Mutations in a minibinder against an Rrf2 family regulator

The target is an Rrf2 family transcriptional regulator from a Chloroflexota bacterium.

Target sequence: MNLSLTKTGDYVVRAALSLALMHPRAGYLKIREVAAQMDLPIRYTPQILRMLAKAGLAESRAGRDGGYRLTRDPADISLLQVVEAGEGELYVGRCTISRGLCHLADICALHTTLEDAMLAFRETLEAASLADVATGAPLLAN

Starting binder: GFDKEILKEAEKIVKKGPSINAEFQLLFLLFLALALQKRGKISEKNTEKVLKILKDYSKMLYKMVEKKFKEQNQ

Co-folded model of the target and the binder:
Amino acid sequence: MNLSLTKTGDYVVRAALSLALMHPRAGYLKIREVAAQMDLPIRYTPQILRMLAKAGLAESRAGRDGGYRLTRDPADISLLQVVEAGEGELYVGRCTISRGLCHLADICALHTTLEDAMLAFRETLEAASLADVATGAPLLAN
Amino acid sequence: GFDKEILKEAEKIVKKGPSINAEFQLLFLLFLALALQKRGKISEKNTEKVLKILKDYSKMLYKMVEKKFKEQNQ
């Protein structure tokens, strides 16, 4: 069973965390800085940052002092918004299930169970802010 | 049953090393275990083992993220 984000989704989350860790202190981060901070491939990092910008979570500025930054406080950005900027809307057939679980016929036969799990997963990501993740707060509050 | 398969999958995810993607896999796996437990398909004891694995993994992961960021700011 392979329950994972795509490579793109993983990189989008990492890029958002890089911006959140420096917010608002550093202003704009250069593409190279984002890539170095979170071990992103430098050749894909511009595309990843553009995905955050398309989702309205990041903005760019040209010039010597330019780069990318979050459009708002990381406390006002849910982890779900970040994940969906890279993955699109999460649902049973799109993310992990269609890519990782299709070869496990017994799991596919449990469609309503998988839907329940996906809803709870989405709710947890919606409740977690990017600020919480950046400061090391656990995704599950005790 | 699902108990053995779920625990085996949790251990496999942990062995991949530290990543936020692995934490998301464990989180989804926990919710799958909870949904199976509600349906009587997995024991509460083994669901609690998945929860403990996730919590321990999350603590380790975010300490590593904090350390890396602190080193880059020095």

The structures and the effects on binding are all computational predictions, and none has been measured experimentally.

For glutamate 9 to glutamine with leucine 32 to proline, the model expects binding to fall sharply from that of the starting binder. Leu32, in the binder's second helix, rests against target Met1 and Ala117, while Glu9 in the first helix only grazes Met1. The mutant cannot be placed reliably, plausibly because proline breaks the helix's backbone hydrogen bonding. The starting binder remains the parent sequence, which changes only when a design improves on it.

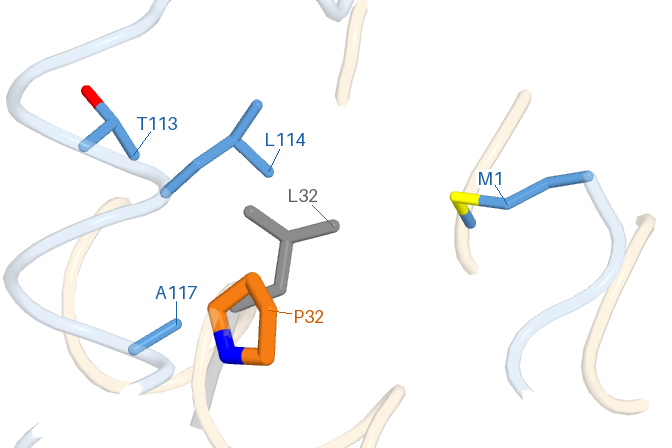
Leucine 32 to proline, overlaid on the parent pose, with the old side chain gray, the new one orange, and target Met1, Thr113, Leu114 and Ala117 blue. The close-ups each come from a single predicted structure, whose polar contacts are dashed; the discussion ignores those that don't recur across predictions.

If leucine 27 and phenylalanine 28 were both changed to tyrosine, binding would probably be severely compromised. In the second helix, Leu27 meets target Phe121, Thr124, Leu139 and Leu140, and Phe28 meets target Leu3, Ala117, Met118 and Phe121. No dependable complex emerges, perhaps because hydroxyl groups are costly to bury against this mostly nonpolar surface.

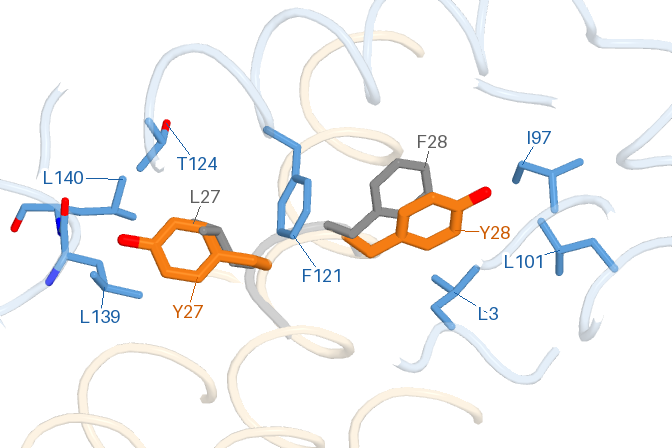
Leucine 27 and phenylalanine 28 to tyrosine, overlaid on the parent pose near target Leu3, Phe121 and Thr124.

With asparagine 21 to glutamine and leucine 54 to methionine, predicted association is on par with the parent sequence. Gln21, early in the second helix, keeps the hydrogen bond to the backbone of target Leu5 and reaches Asp10. Met54 in the third helix touches target Leu140 as leucine does. Both mutations preserve the original chemistry, and neither is kept.

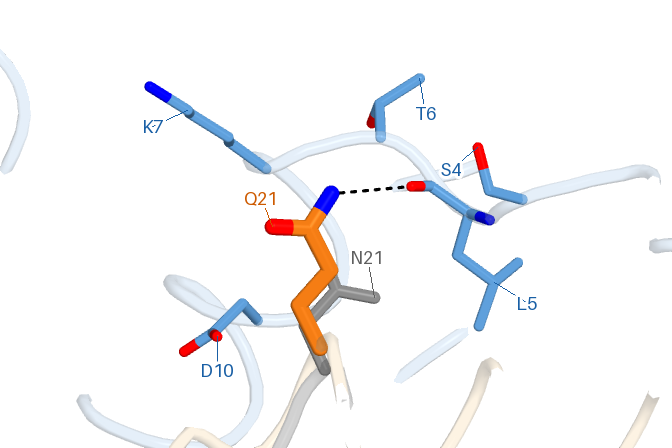
Asparagine 21 to glutamine beside target Ser4, Leu5 and Asp10.

For phenylalanine 24 to methionine with phenylalanine 31 to leucine, the model expects a large drop in binding. Phe24 occupies a hydrophobic pocket that includes target Leu5, Val13, Leu79, Val83, Phe121 and Leu125. Two turns along, Phe31 covers target Ala117, Ala120, Phe121 and Thr124. The mutant's placement is uncertain, suggesting that hydrophobicity alone cannot replace one or both rings.

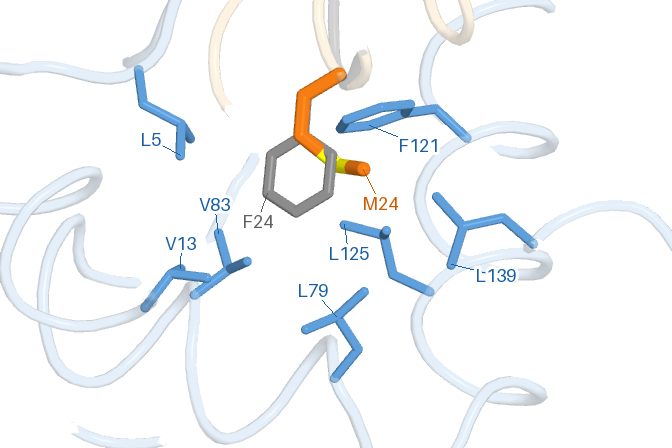
Phenylalanine 24 to methionine, overlaid on the parent pose among target Leu5, Leu79, Val83 and Phe121.

Changing phenylalanine 28 to threonine and leucine 29 to lysine is predicted to weaken binding greatly. Both original side chains lie against target Leu3, and Phe28 bridges to the helix carrying target Phe121. The model finds no convincing pose, as might follow from shrinking that bridge and putting a charge beside it.

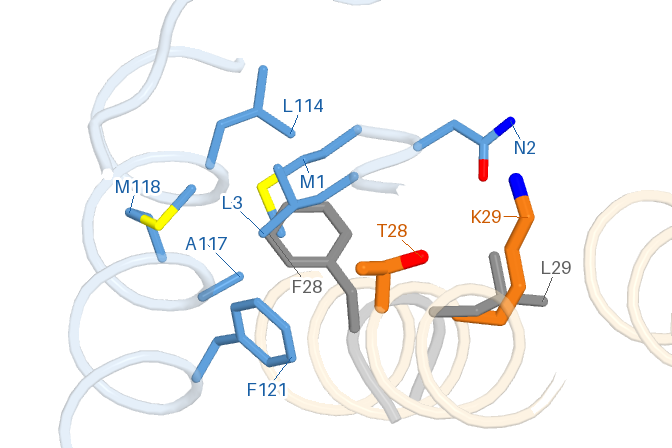
Phenylalanine 28 to threonine and leucine 29 to lysine near target Leu3, Met118 and Phe121.

For the binder carrying glutamate 48 to lysine and lysine 59 to proline, predicted association is favored over the parent sequence. These positions, in the third and fourth helices, have no consistent target contact before or after. The binder shifts, however: Ile20 trades target Leu17 for Leu139, Phe24 leaves target Leu139, Gln25 gains a hydrogen bond to target Ser4, and Met60 reaches target Gly136. The benefit appears indirect, and the contacts do not reveal which mutation causes it. Both enter the parent sequence.

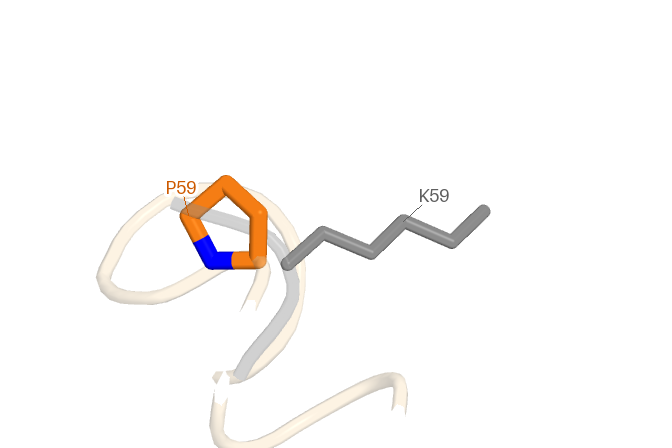
Lysine 59 to proline, with the earlier binder overlaid on the new pose.

For phenylalanine 24 to tyrosine with arginine 39 to leucine, the model expects binding to fall steeply. Tyr24 gains target Ser4 but loses Leu79 and Leu125, possibly because its hydroxyl suits the pocket poorly. Late in the second helix, Arg39 hydrogen bonds to target Thr113 and forms a salt bridge with Asp116. Leucine can do neither and only brushes Thr113.

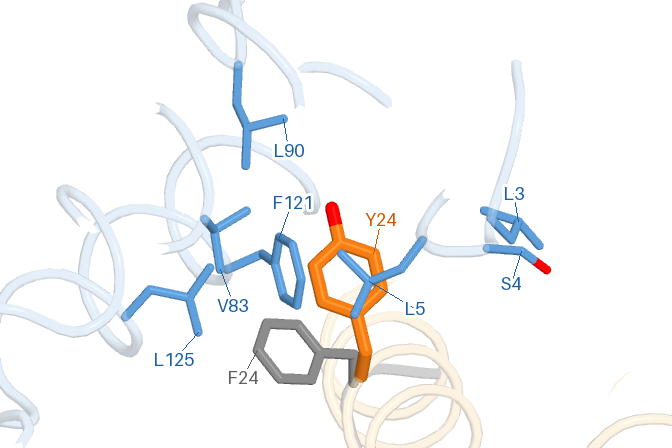
Phenylalanine 24 to tyrosine among target Ser4, Leu5, Val83 and Phe121.

If proline 18 became lysine and asparagine 21 became serine, binding would probably be about unchanged. Position 18, in a binder loop, scarcely reaches the target either way. Ser21 gives up the hydrogen bond to target Leu5, and binder Gln25 loses its bond to target Ser4, while binder Ile20 picks up target Leu140. Those polar contacts seem dispensable here, and the parent sequence stands.

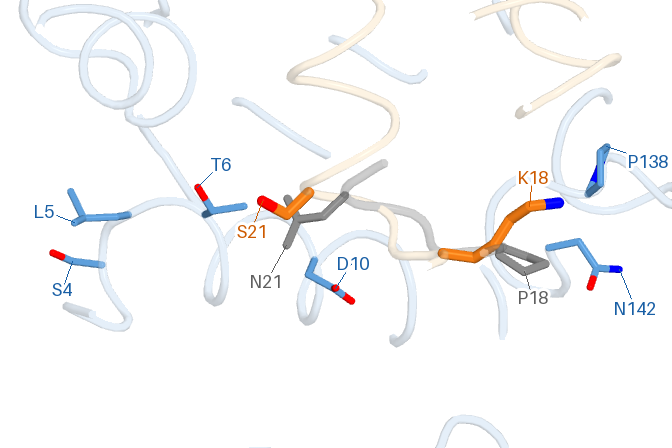
Proline 18 to lysine and asparagine 21 to serine near target Leu5, Asp10, Pro138 and Asn142.

With leucine 27 to alanine and leucine 36 to lysine, modeled association is strongly disfavored relative to the parent sequence. Leu27 lies against target Phe121 and Thr124, and Leu36, farther along the same binder helix, against target Thr113. The mutant has no reliable pose. Alanine may leave a cavity, while lysine brings charge to a packing position.

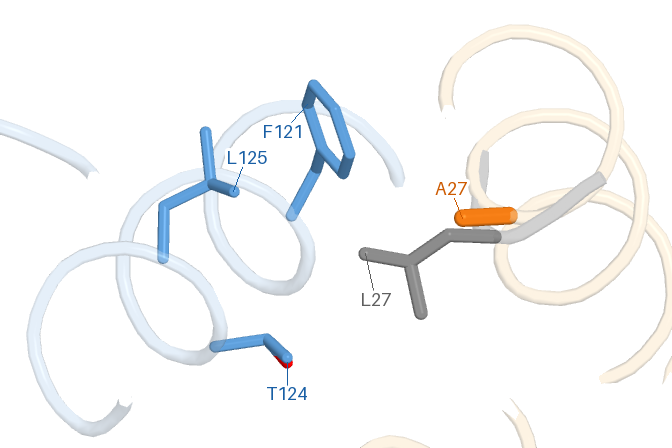
Leucine 27 to alanine beside target Phe121, Thr124 and Leu125.

For leucine 27 to phenylalanine with phenylalanine 31 to tyrosine, the model expects much weaker binding. Both positions keep their partners, Phe27 adds target Leu125, and Tyr31 hydrogen bonds to target Thr124, so their own contacts do not explain the result. Binder Phe24 loses target Leu79 and binder Gln25 its bond to target Ser4, hinting that the added bulk unsettles neighboring residues.

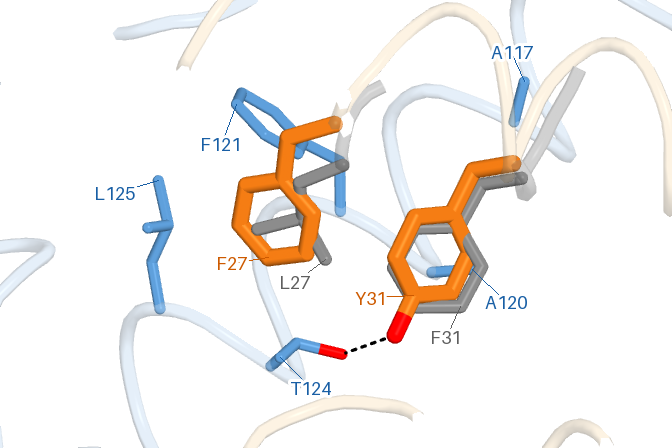
Leucine 27 to phenylalanine and phenylalanine 31 to tyrosine against target Phe121, Thr124 and Leu125.

Mutating phenylalanine 31 to valine and arginine 39 to phenylalanine would be expected to impair binding severely. The short Val31 still touches target Ala117 and Ala120 but no longer reaches Phe121 or Thr124. Phe39 leans on target Thr113 without arginine's hydrogen bond or salt bridge. Either loss could matter.

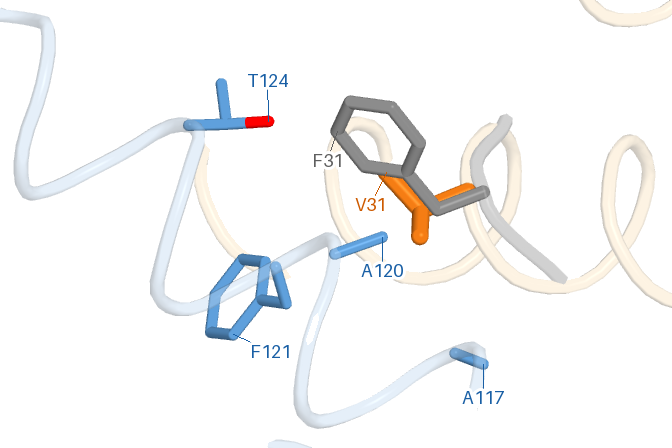
Phenylalanine 31 to valine facing target Ala117, Ala120, Phe121 and Thr124.

For the design with leucine 27 to isoleucine and alanine 35 to leucine, computed association is heavily disfavored. Ile27 keeps target Phe121 and Thr124, while Leu35 presses on target Asp116 and Ala117, which alanine only skims. The binder moves, and its Phe31 loses target Thr124. The larger residue at 35 may wedge the helices apart, though isoleucine's branching near the backbone could also contribute.

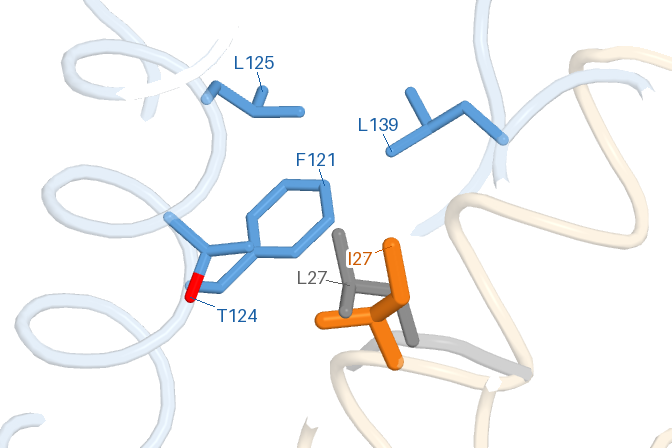
Leucine 27 to isoleucine near target Phe121, Thr124, Leu125 and Leu139.

For phenylalanine 24 to leucine with arginine 39 to glutamate, the model expects binding to fall. Leu24 retains target Leu5 and Phe121 but loses Leu79, Val83 and Leu125, apparently underfilling the pocket. Glu39 cannot pair with the acidic target Asp116, yet still hydrogen bonds to Thr113. That bond may help explain why the predicted loss is milder than in the designs with a nonpolar residue at 39.

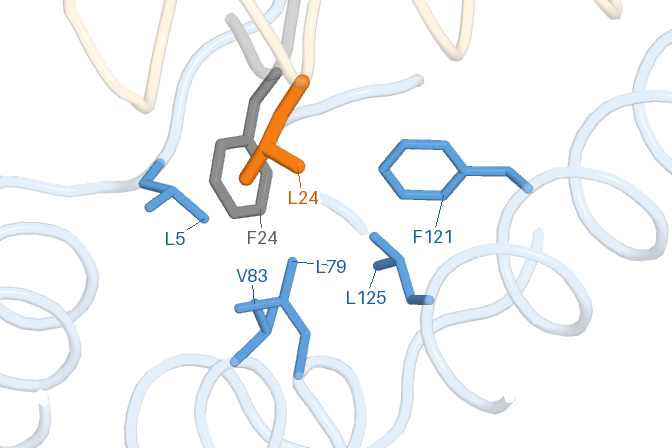
Phenylalanine 24 to leucine among target Leu5, Leu79, Val83, Phe121 and Leu125.

If phenylalanine 31 became methionine and leucine 36 became glutamate, binding would probably be badly compromised. Met31 loses target Thr124, and a flexible chain may cover this surface less well than a flat ring. Glu36 still meets target Thr113 but brings a negative charge to a site that held leucine. Binder Arg39 also stops nestling against Thr113.

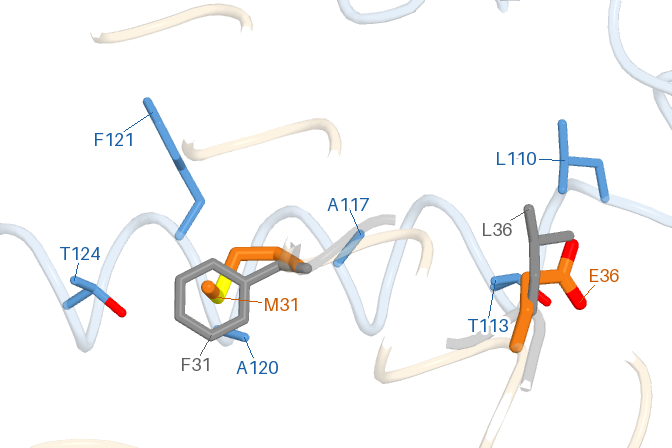
Phenylalanine 31 to methionine and leucine 36 to glutamate along target Leu110, Thr113, Phe121 and Thr124.

With phenylalanine 24 to tyrosine and glutamine 25 to asparagine, predicted association is far less favorable than for the parent sequence. Tyr24 keeps most of the pocket but loses target Val83. Asn25 hydrogen bonds to the backbone of target Leu5 instead of Ser4 and touches Ile97, while binder Leu27 loses target Thr124. A poorly accommodated hydroxyl is again plausible, although tyrosine is not tested alone.

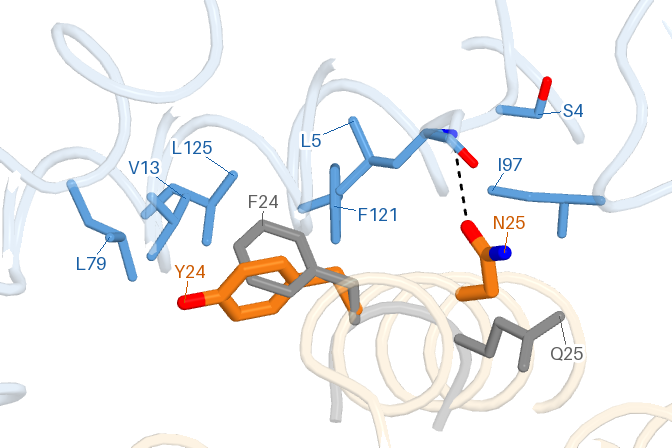
Phenylalanine 24 to tyrosine and glutamine 25 to asparagine near target Ser4, Leu5, Leu79 and Ile97.

For glutamate 23 to phenylalanine with leucine 36 to phenylalanine, the model expects binding to rise. Near one end of the second helix, Phe23 settles on target Leu139, whereas glutamate lies against Pro138. Near the other, Phe36 keeps target Thr113 and extends to Leu110. Elsewhere on the binder, Phe24 gains target Val13, Leu27 gains target Leu125, and Asn21 adds a hydrogen bond to target Asp10. The rings plausibly lengthen the hydrophobic face, though their contributions cannot be separated. Both are carried forward.

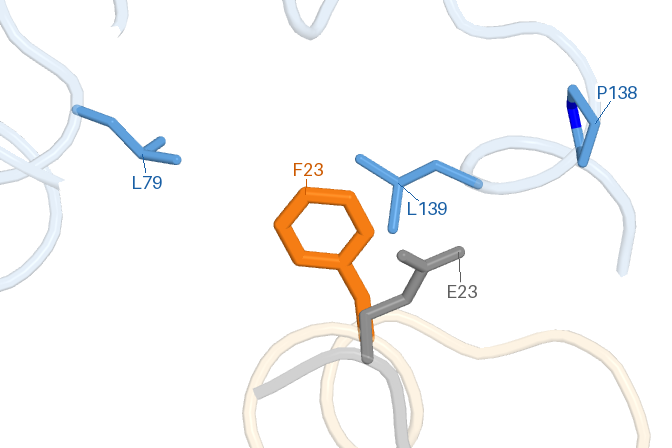
Glutamate 23 to phenylalanine beside target Leu79, Pro138 and Leu139.

Changing glycine 1 to serine and asparagine 21 to serine would be expected to leave binding much as it is. The binder's first residue has no lasting target contact in either form. Ser21 loses the hydrogen bonds to target Leu5 and Asp10, again suggesting that they add little, perhaps because water can substitute. Neither mutation is adopted.

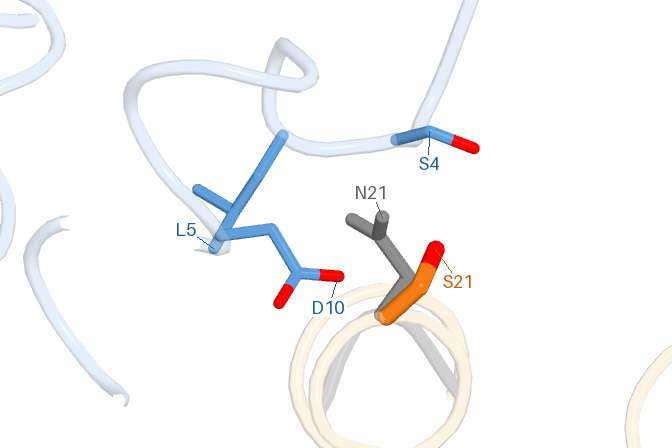
Asparagine 21 to serine beside target Ser4, Leu5 and Asp10.

For the binder carrying proline 18 to aspartate and asparagine 21 to tryptophan, predicted association is strongly disfavored. Pro18 rests on target Ala141, whereas Asp18 sits near the like charge of target Asp10. Trp21 spreads over target Leu5, Gly9, Asp10, Val13, Val83 and Glu87. The pose changes, separating binder Phe23 from target Leu139 and binder Phe24 from target Leu5. Repulsion, crowding or both may outweigh the new packing.

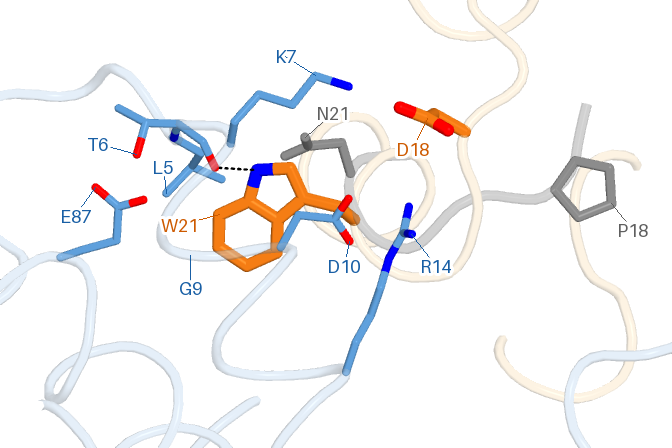
Proline 18 to aspartate and asparagine 21 to tryptophan near target Leu5, Asp10, Arg14 and Glu87.

The best design combines glutamate 23 to phenylalanine, leucine 36 to phenylalanine, glutamate 48 to lysine and lysine 59 to proline. Its interface is modeled with confidence, and its predicted binding is far better than the starting binder's.

Final binder: GFDKEILKEAEKIVKKGPSINAFFQLLFLLFLALAFQKRGKISEKNTKKVLKILKDYSPMLYKMVEKKFKEQNQ

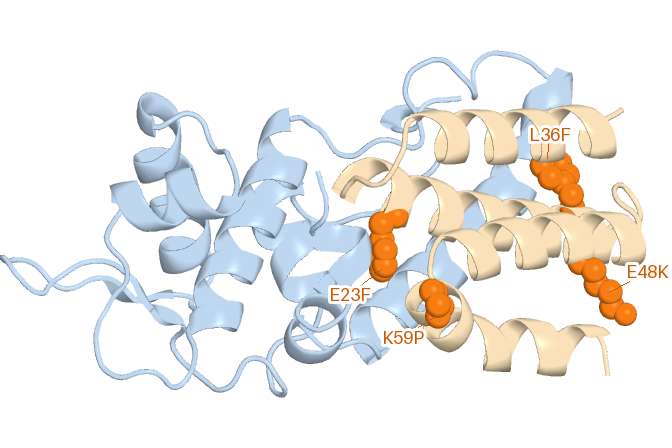
The final complex, with the target pale blue, the binder pale orange and the mutated side chains as orange spheres.

The predictions favor a binder whose second helix presents a long, closely fitted hydrophobic face. Binder Phe24 fills the pocket around target Leu5, Leu79 and Val83, while binder Leu27, Phe28 and Phe31 surround target Phe121. Binder Leu29 and Leu32 cover the start of the target chain, and phenylalanines at 23 and 36 reach target Leu139 and Leu110. The favored designs also keep a small residue at 35, and arginine at 39 opposite target Thr113 and Asp116. Binder position 21 accepts asparagine, glutamine or serine, and the pair Lys48 and Pro59 appears to help indirectly.

Because the mutations come in pairs, each warning about a single position is an inference. On the binder, the predictions argue against shrinking the central hydrophobic residues or replacing them with tyrosine, reshaping Leu27, adding much bulk at 21 or 35, and putting proline at 32. They also disfavor charge at 29 or 36, and acidic side chains facing target Asp10 or Asp116.